# Design review: a minibinder for carbon storage regulator

The target is the bacterial carbon storage regulator.

Target sequence: MQNTDKIKVVTESGQSLEVLVTSISAEAIWVLIGEGPHSSKCKLEPTRNGLAYAGSIMGREIIYQRSVKNVREELAQKGQGGASHRWKR

Starting minibinder: SPESAEERENRRDRRRLFRMIRYLFRRIAKKDSPKSRRLAKRLRRIRKKLRSGKTDPLDIFLELVDVQAELNQ

Backbone model:
Amino acid sequence: MQNTDKIKVVTESGQSLEVLVTSISAEAIWVLIGEGPHSSKCKLEPTRNGLAYAGSIMGREIIYQRSVKNVREELAQKGQGGASHRWKR
Amino acid sequence: SPESAEERENRRDRRRLFRMIRYLFRRIAKKDSPKSRRLAKRLRRIRKKLRSGKTDPLDIFLELVDVQAELNQ
Repeated sequence: MQNTDKIKVVTESGQSLEVLVTSISAEAIWVLIGEGPHSSKCKLEPTRNGLAYAGSIMGREIIYQRSVKNVREELAQKGQGGASHRWKR
Repeated sequence: SPESAEERENRRDRRRLFRMIRYLFRRIAKKDSPKSRRLAKRLRRIRKKLRSGKTDPLDIFLELVDVQAELNQ
């Protein structure tokens, strides 16, 4: 992607951090934390109620507070809407 | 008592974090600048936290990510 493609996730302690989206679908959002050989790739999957995506890093949960429905809508718009897109932070 | 799965994962995560610290020290050692000296001091503090075992591995990881980001500027 040509623009910064980052989202904000929240840790169990309430800390907000920006992570890089490396791929996205309604079923999974893959994110990268850090750079280089010691970066961490993390899979975020829908929560049971579909209101968020959750994953784990270093034994701790991280949460992206976007619903599966909203992600689907943005994916559909991205296919129609042009050359660049930023996901909601 | 027997080690839990969570304790094994924590030990693996700590070893990974020590490797990341060594990597960052090697990167920093290539320059002698006020920035490099400041980052080395910060890495020594982070390593002390990791050795103590009292700081959550995720928090250590995020501190190291910040150090690397600054190094890459």

All structures and effects described here come from computation, not from experiment.

## The contacts around target R60 and H38

The first mutant combines L17I and D56F. Binder L17, in helix 1, rests against target M58, while D56, in a loop, forms a salt bridge with target R60. Against the parent, here the starting design, predicted binding is worse. I17 still meets M58 and F56 lies against R60, but a neutral ring cannot pair with arginine's charge. That loss may contribute, as may contacts lost at binder R16, L58 and F61. The parent stays.

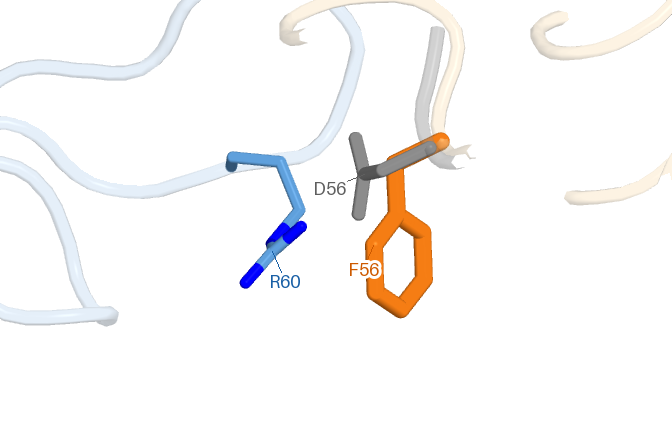
D56F beside target R60, with the old side chain in gray, the new one in orange and target residues in blue. Dashes in these pictures mark polar contacts in a single prediction; the text follows the consensus of the predictions, so the two can differ.

Y23N and V65I alter two helices. Binder Y23, in helix 1, covers target loop residues P37 and H38, and V65, in helix 3, sits against target G34. The model reports severely impaired binding. N23 hydrogen-bonds to H38 but no longer reaches P37, while I65 keeps G34. A small amide is probably a poor substitute for a broad ring here, though the edits are not separated. Neither is kept.

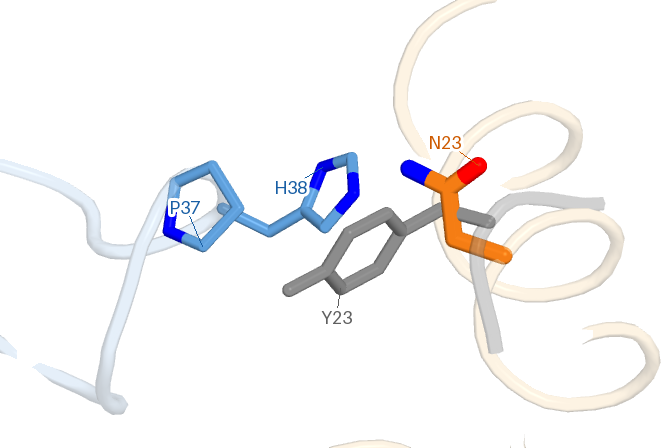
Y23N beside target P37 and H38.

M20F replaces a helix 1 methionine that leans on target H38, and D56P removes the binder's salt bridge to target R60. Applied to the parent, the pair is predicted to be binding-neutral. F20 maintains the H38 contact, while P56 only grazes R60. Either the salt bridge is dispensable or the new ring offsets its loss. The parent is unchanged.

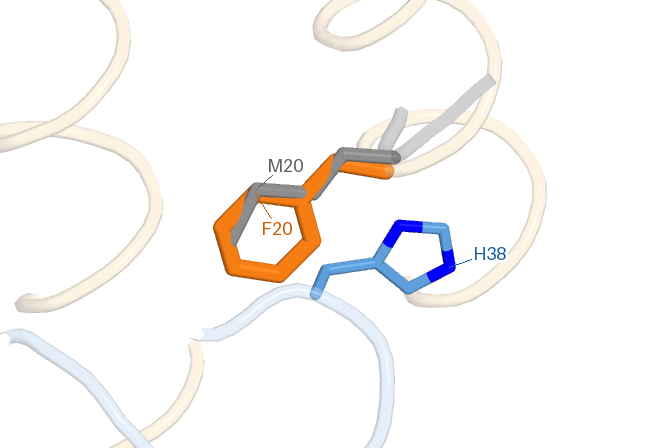
M20F beside target H38.

R19L changes a helix 1 residue that only brushes target H38, and V65I enlarges the valine against target G34. With both edits, the target is expected to find an unchanged partner. L19 remains peripheral and I65 adds target I33, while binder R16 loses its hydrogen bonds to the target backbone. The mutant is set aside, but its tolerance of I65 points to Y23N as the likelier cause of the earlier drop.

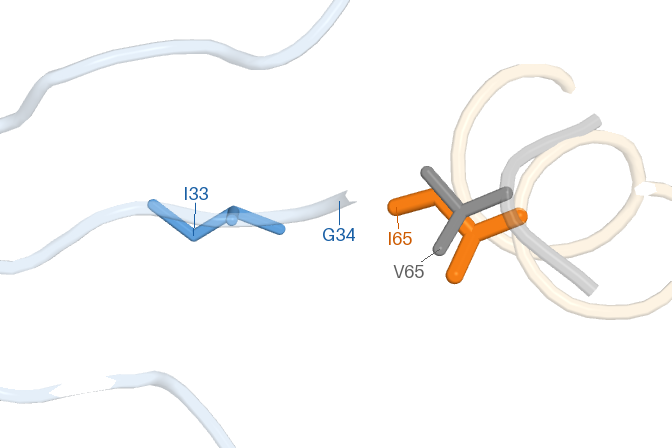
V65I beside target I33 and G34.

R19Y revisits the position at the edge of target H38, together with L58I in helix 3, where the leucine contacts target T11, I57 and R60. Relative to the parent, the mutant is predicted to bind worse. Y19 stays marginal, and I58 retains I57 and R60 but loses T11. Isoleucine's branch near the backbone may fit this helical site poorly, although the tyrosine could share responsibility. Both edits are dropped.

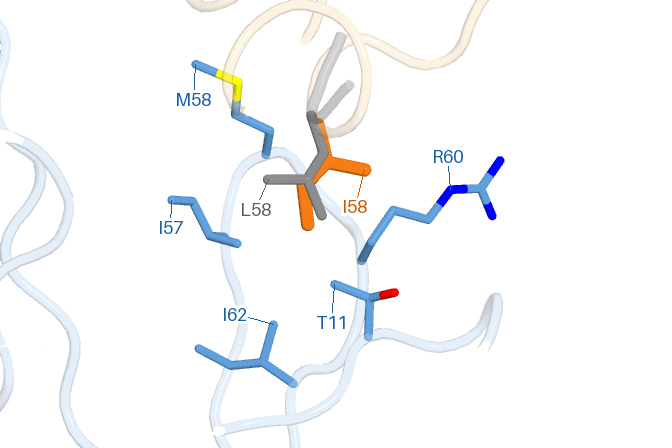
L58I with target T11, I57, M58, R60 and I62.

## Helix 3 and the target strands

M20F returns at the methionine beside target H38, now with L62V, which shortens a helix 3 leucine touching target L17. The predicted consequence is stronger binding. F20 keeps H38, V62 meets both target Q15 and L17, and binder D59 now contacts Q15 and hydrogen-bonds to target S13. The smaller valine may let the helix settle against this strand, while phenylalanine may suit the flat histidine ring. This mutant becomes the parent.

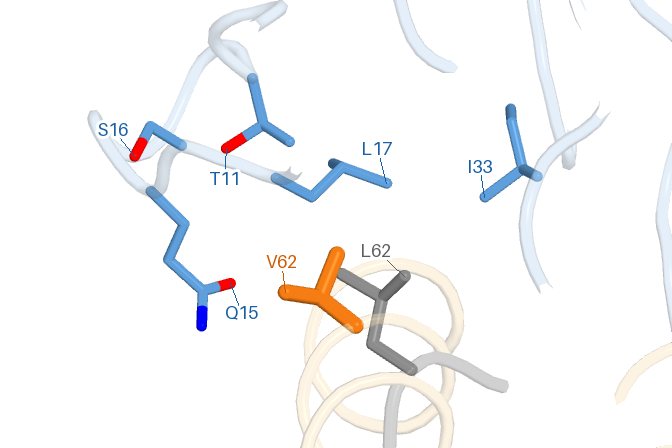
L62V with target T11, Q15, S16, L17 and I33.

L58A and F61Y both fall in helix 3. Binder L58 touches target T11, I57 and R60, while F61 nestles among target I33, I57 and M58. Against the parent, computed binding is better. A58 retains only R60. Y61 keeps the ring's hydrophobic contacts and adds hydrogen bonds to the backbone of target I33, H38 and S40, and to the S40 side chain. Binder V65 also gains target L17 and I33. The new hydroxyl plausibly anchors the ring at the polar edge of a greasy patch, though the alanine may help by making room. Both edits carry forward.

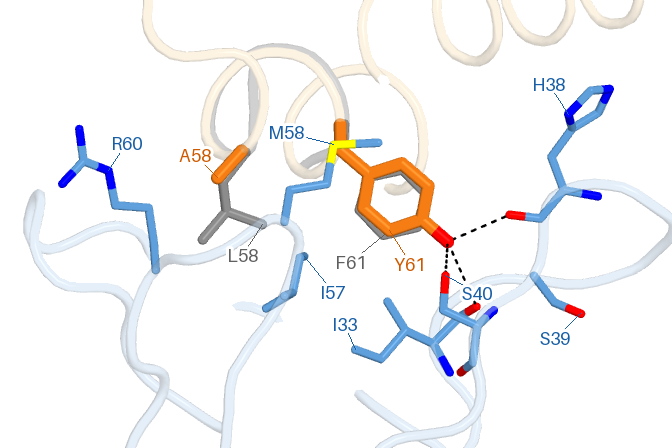
F61Y and L58A with target I33, H38, S39, S40, I57, M58 and R60.

R19K and P57T alter binder residues that only skim target H38 and M58, respectively, with P57 belonging to helix 3. The model returns essentially unaltered binding. Both replacements remain marginal, probably explaining the lack of effect, although binder A58 picks up target I57. The parent stays.

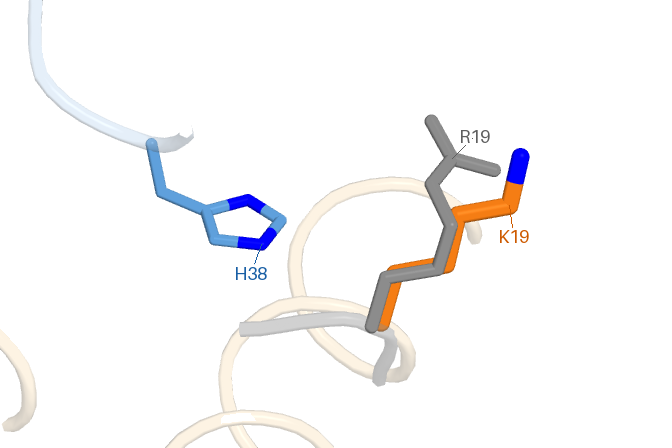
R19K beside target H38.

L17T shortens the binder leucine against target M58, and A58W enlarges the alanine beside target R60. Applied together, they are predicted to be neutral. W58 spreads across target T11, L17, I57, M58, R60 and I62, but T17 nearly loses M58, and binder D59 lets go of target S13 and Q15. The large ring's gains may be canceled by these losses. Neither edit is retained.

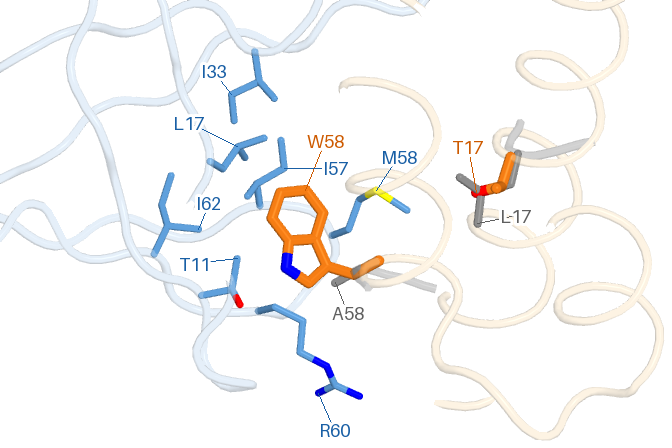
A58W and L17T with target T11, L17, I33, I57, M58, R60 and I62.

R22P changes a helix 1 arginine with no persistent target contact, and D66K changes a helix 3 aspartate that just reaches target L17. The target is expected to find this mutant a tighter partner. K66 lays its long side chain against L17 and hydrogen-bonds to the backbone of target S16, while binder D59 loses target Q15. Lysine's reach and ability to donate hydrogen bonds offer the likeliest explanation. P22 makes no lasting contact, but proline can bend a helix, so an indirect effect is possible. The pair forms the new parent.

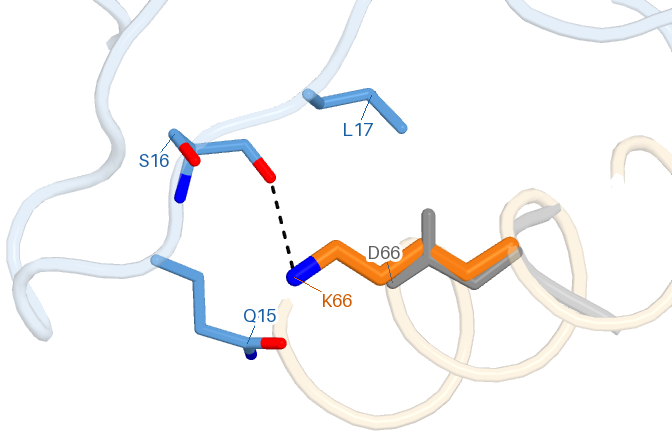
D66K with target Q15, S16 and L17.

## Helix 1 and the target's H38 loop

R16Q replaces a helix 1 arginine that hydrogen-bonds to target S40 and the backbone of H38 and S39. It comes with Y23F, at the ring covering target P37 and H38. Relative to the parent, predicted binding is about the same. Q16 gives up those bonds, while F23 preserves the ring contacts. Neither the arginine's network nor the tyrosine's hydroxyl appears essential. The parent is kept.

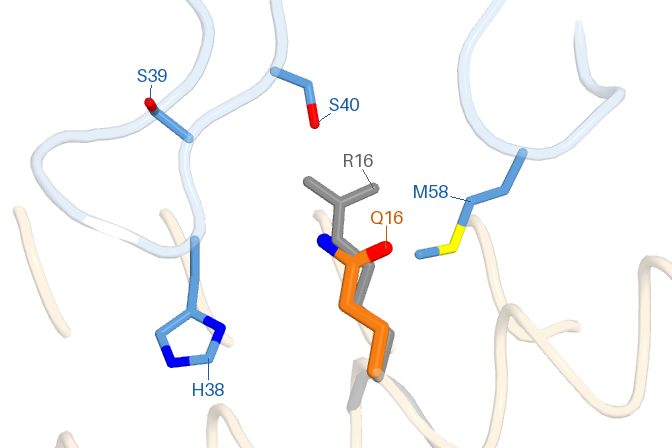
R16Q with target H38, S39, S40 and M58.

Y23F appears again, with the reversion F20M. Both original rings lie against target H38, and Y23 also meets target P37. The computed consequence is weakened binding. M20 and F23 touch the same residues as before, so the contacts alone do not explain it. Since Y23F is tolerated in the preceding mutant, F20M is the likelier cause, perhaps because a rigid ring fits histidine better than a flexible chain does. The parent retains F20 and Y23.

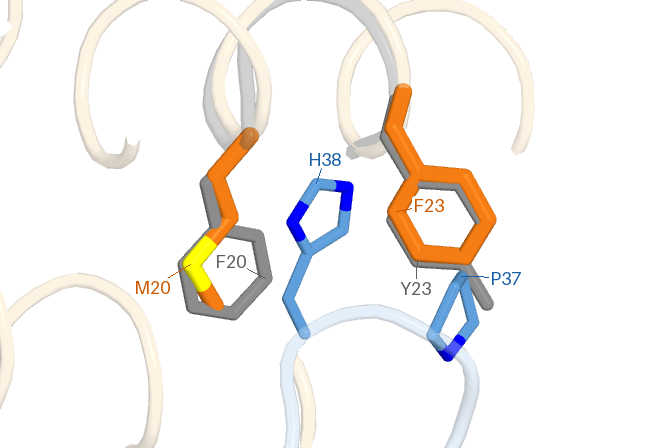
Y23F and F20M beside target P37 and H38.

Y23I replaces the ring over target P37 and H38, and A58D replaces the alanine beside target R60. Against the parent, the prediction is far worse. The model finds no reliable placement for the binder, so new contacts cannot be read. Losing the ring could be costly, as could putting a charge near the target's hydrophobic patch, even with R60 nearby. The mutant is discarded.

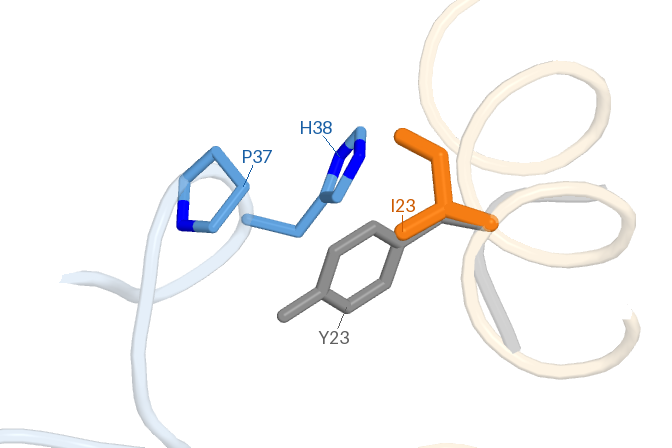
Y23I laid onto the parent's pose, beside target P37 and H38.

R16E and R19Q remove positive charge from helix 1, where R16 hydrogen-bonds to target H38, S39 and S40, and R19 grazes H38. Modelled binding is essentially unaltered. E16 rests against H38 and hydrogen-bonds to it, while Q19 stays peripheral. Tolerance of a charge reversal suggests that position 16 need not be positive. The parent stands.

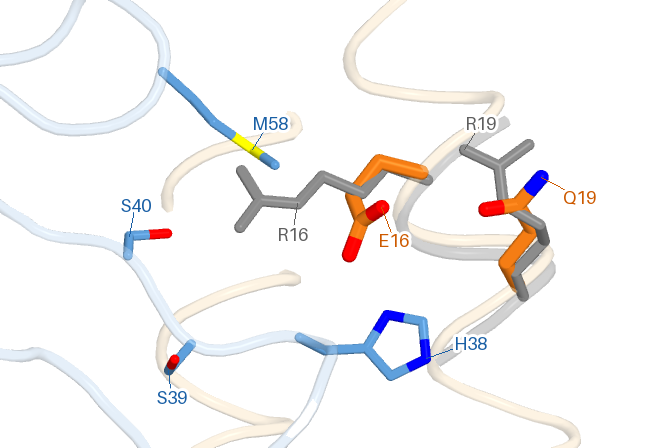
R16E and R19Q with target H38, S39, S40 and M58.

## Helix 3 from target M58 to E35

P57N changes the proline that skims target M58. Its companion, Q68E, changes a helix 3 glutamine that lies against target E35 and hydrogen-bonds to its backbone. Applied to the parent, the pair is computed to be neutral. N57 makes firmer contact with M58, and E68 keeps the E35 interactions while adding a bond to the backbone of target G36. Glutamate has glutamine's reach, which may matter more here than charge. Neither edit is adopted.

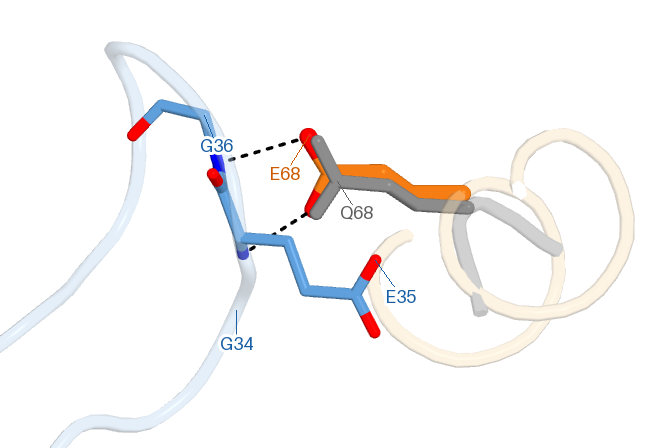
Q68E with target G34, E35 and G36.

P57Q alters the same proline near target M58, while V65T replaces the valine contacting target L17, I33 and G34. The target is expected to find a much looser partner. The binder adopts a different pose, in which Q57 hydrogen-bonds to target N49 and T65 has no lasting contact. Since other polar residues are tolerated at binder position 57, the likelier problem is a hydroxyl replacing a methyl against a hydrophobic surface. The parent stays.

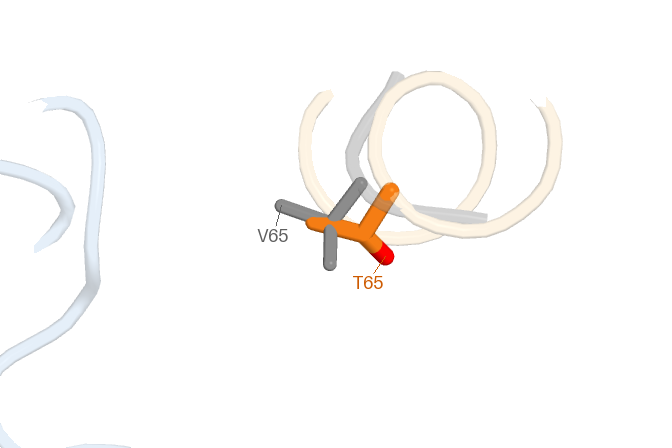
V65T, with the parent laid onto the new pose and no target residue close enough to draw.

L17Y enlarges the binder leucine against target M58. Y61N removes the ring that sits among target I33, S40, I57 and M58 and hydrogen-bonds to H38 and S40. Relative to the parent, the mutant is predicted to bind far worse. No dependable pose emerges. Asparagine probably can neither fill the tyrosine's site nor reach its partners, though crowding by Y17 may contribute. Both edits are dropped.

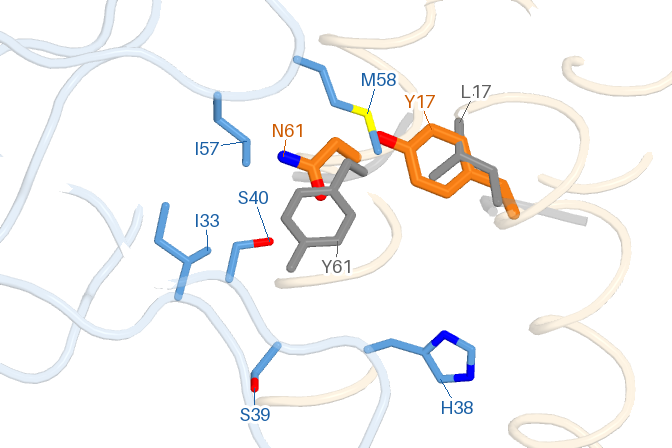
Y61N and L17Y laid onto the parent's pose, with target I33, H38, S39, S40, I57 and M58.

R19Q, at the fringe of target H38, is paired with Q68T, which shortens the glutamine bonded to the backbone of target E35. The predicted consequence is weaker binding. Q19 remains marginal, T68 loses the bond and scarcely reaches E35, and binder Y61 loses its packing against target I33. With R19Q tolerated earlier, threonine's short reach is the likelier cause. The parent is retained.

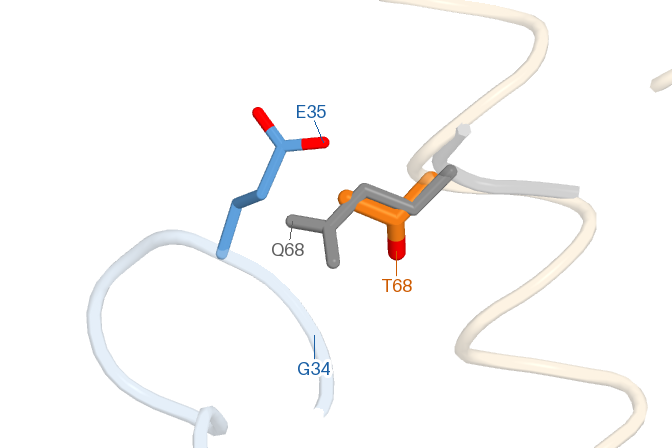
Q68T with target G34 and E35.

## What the predictions favor

The best design carries M20F, R22P, L58A, F61Y, L62V and D66K. It has a confidently modelled interface and is predicted to bind far better than the starting design.

Final sequence: SPESAEERENRRDRRRLFRFIPYLFRRIAKKDSPKSRRLAKRLRRIRKKLRSGKTDPADIYVELVKVQAELNQ

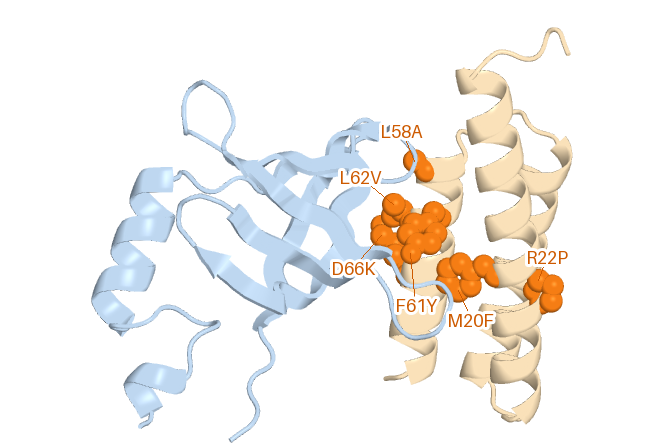
The final complex, with the target in pale blue, the binder in pale orange and side chains that differ from the start as orange spheres.

The predictions favor tyrosine at binder position 61, combining hydrophobic contact with target I33, I57 and M58 with hydrogen bonds around target H38 and S40. Aromatic rings at binder positions 20 and 23 suit the target's P37–H38 loop. Along helix 3, the preferred pattern is valine at 62, a nonpolar side chain at 65, lysine at 66 reaching the target S16 backbone, and glutamine or glutamate at 68 reaching target E35. Because every edit is tested in a pair, these individual preferences remain inferences.

Binder positions 16 and 19 appear flexible in charge, and position 58 accommodates both alanine and tryptophan in the combinations tried. The predictions argue against removing the rings at 20, 23 or 61, making 65 polar or shortening 68, and they suggest caution with phenylalanine at 56 and aspartate or isoleucine at 58.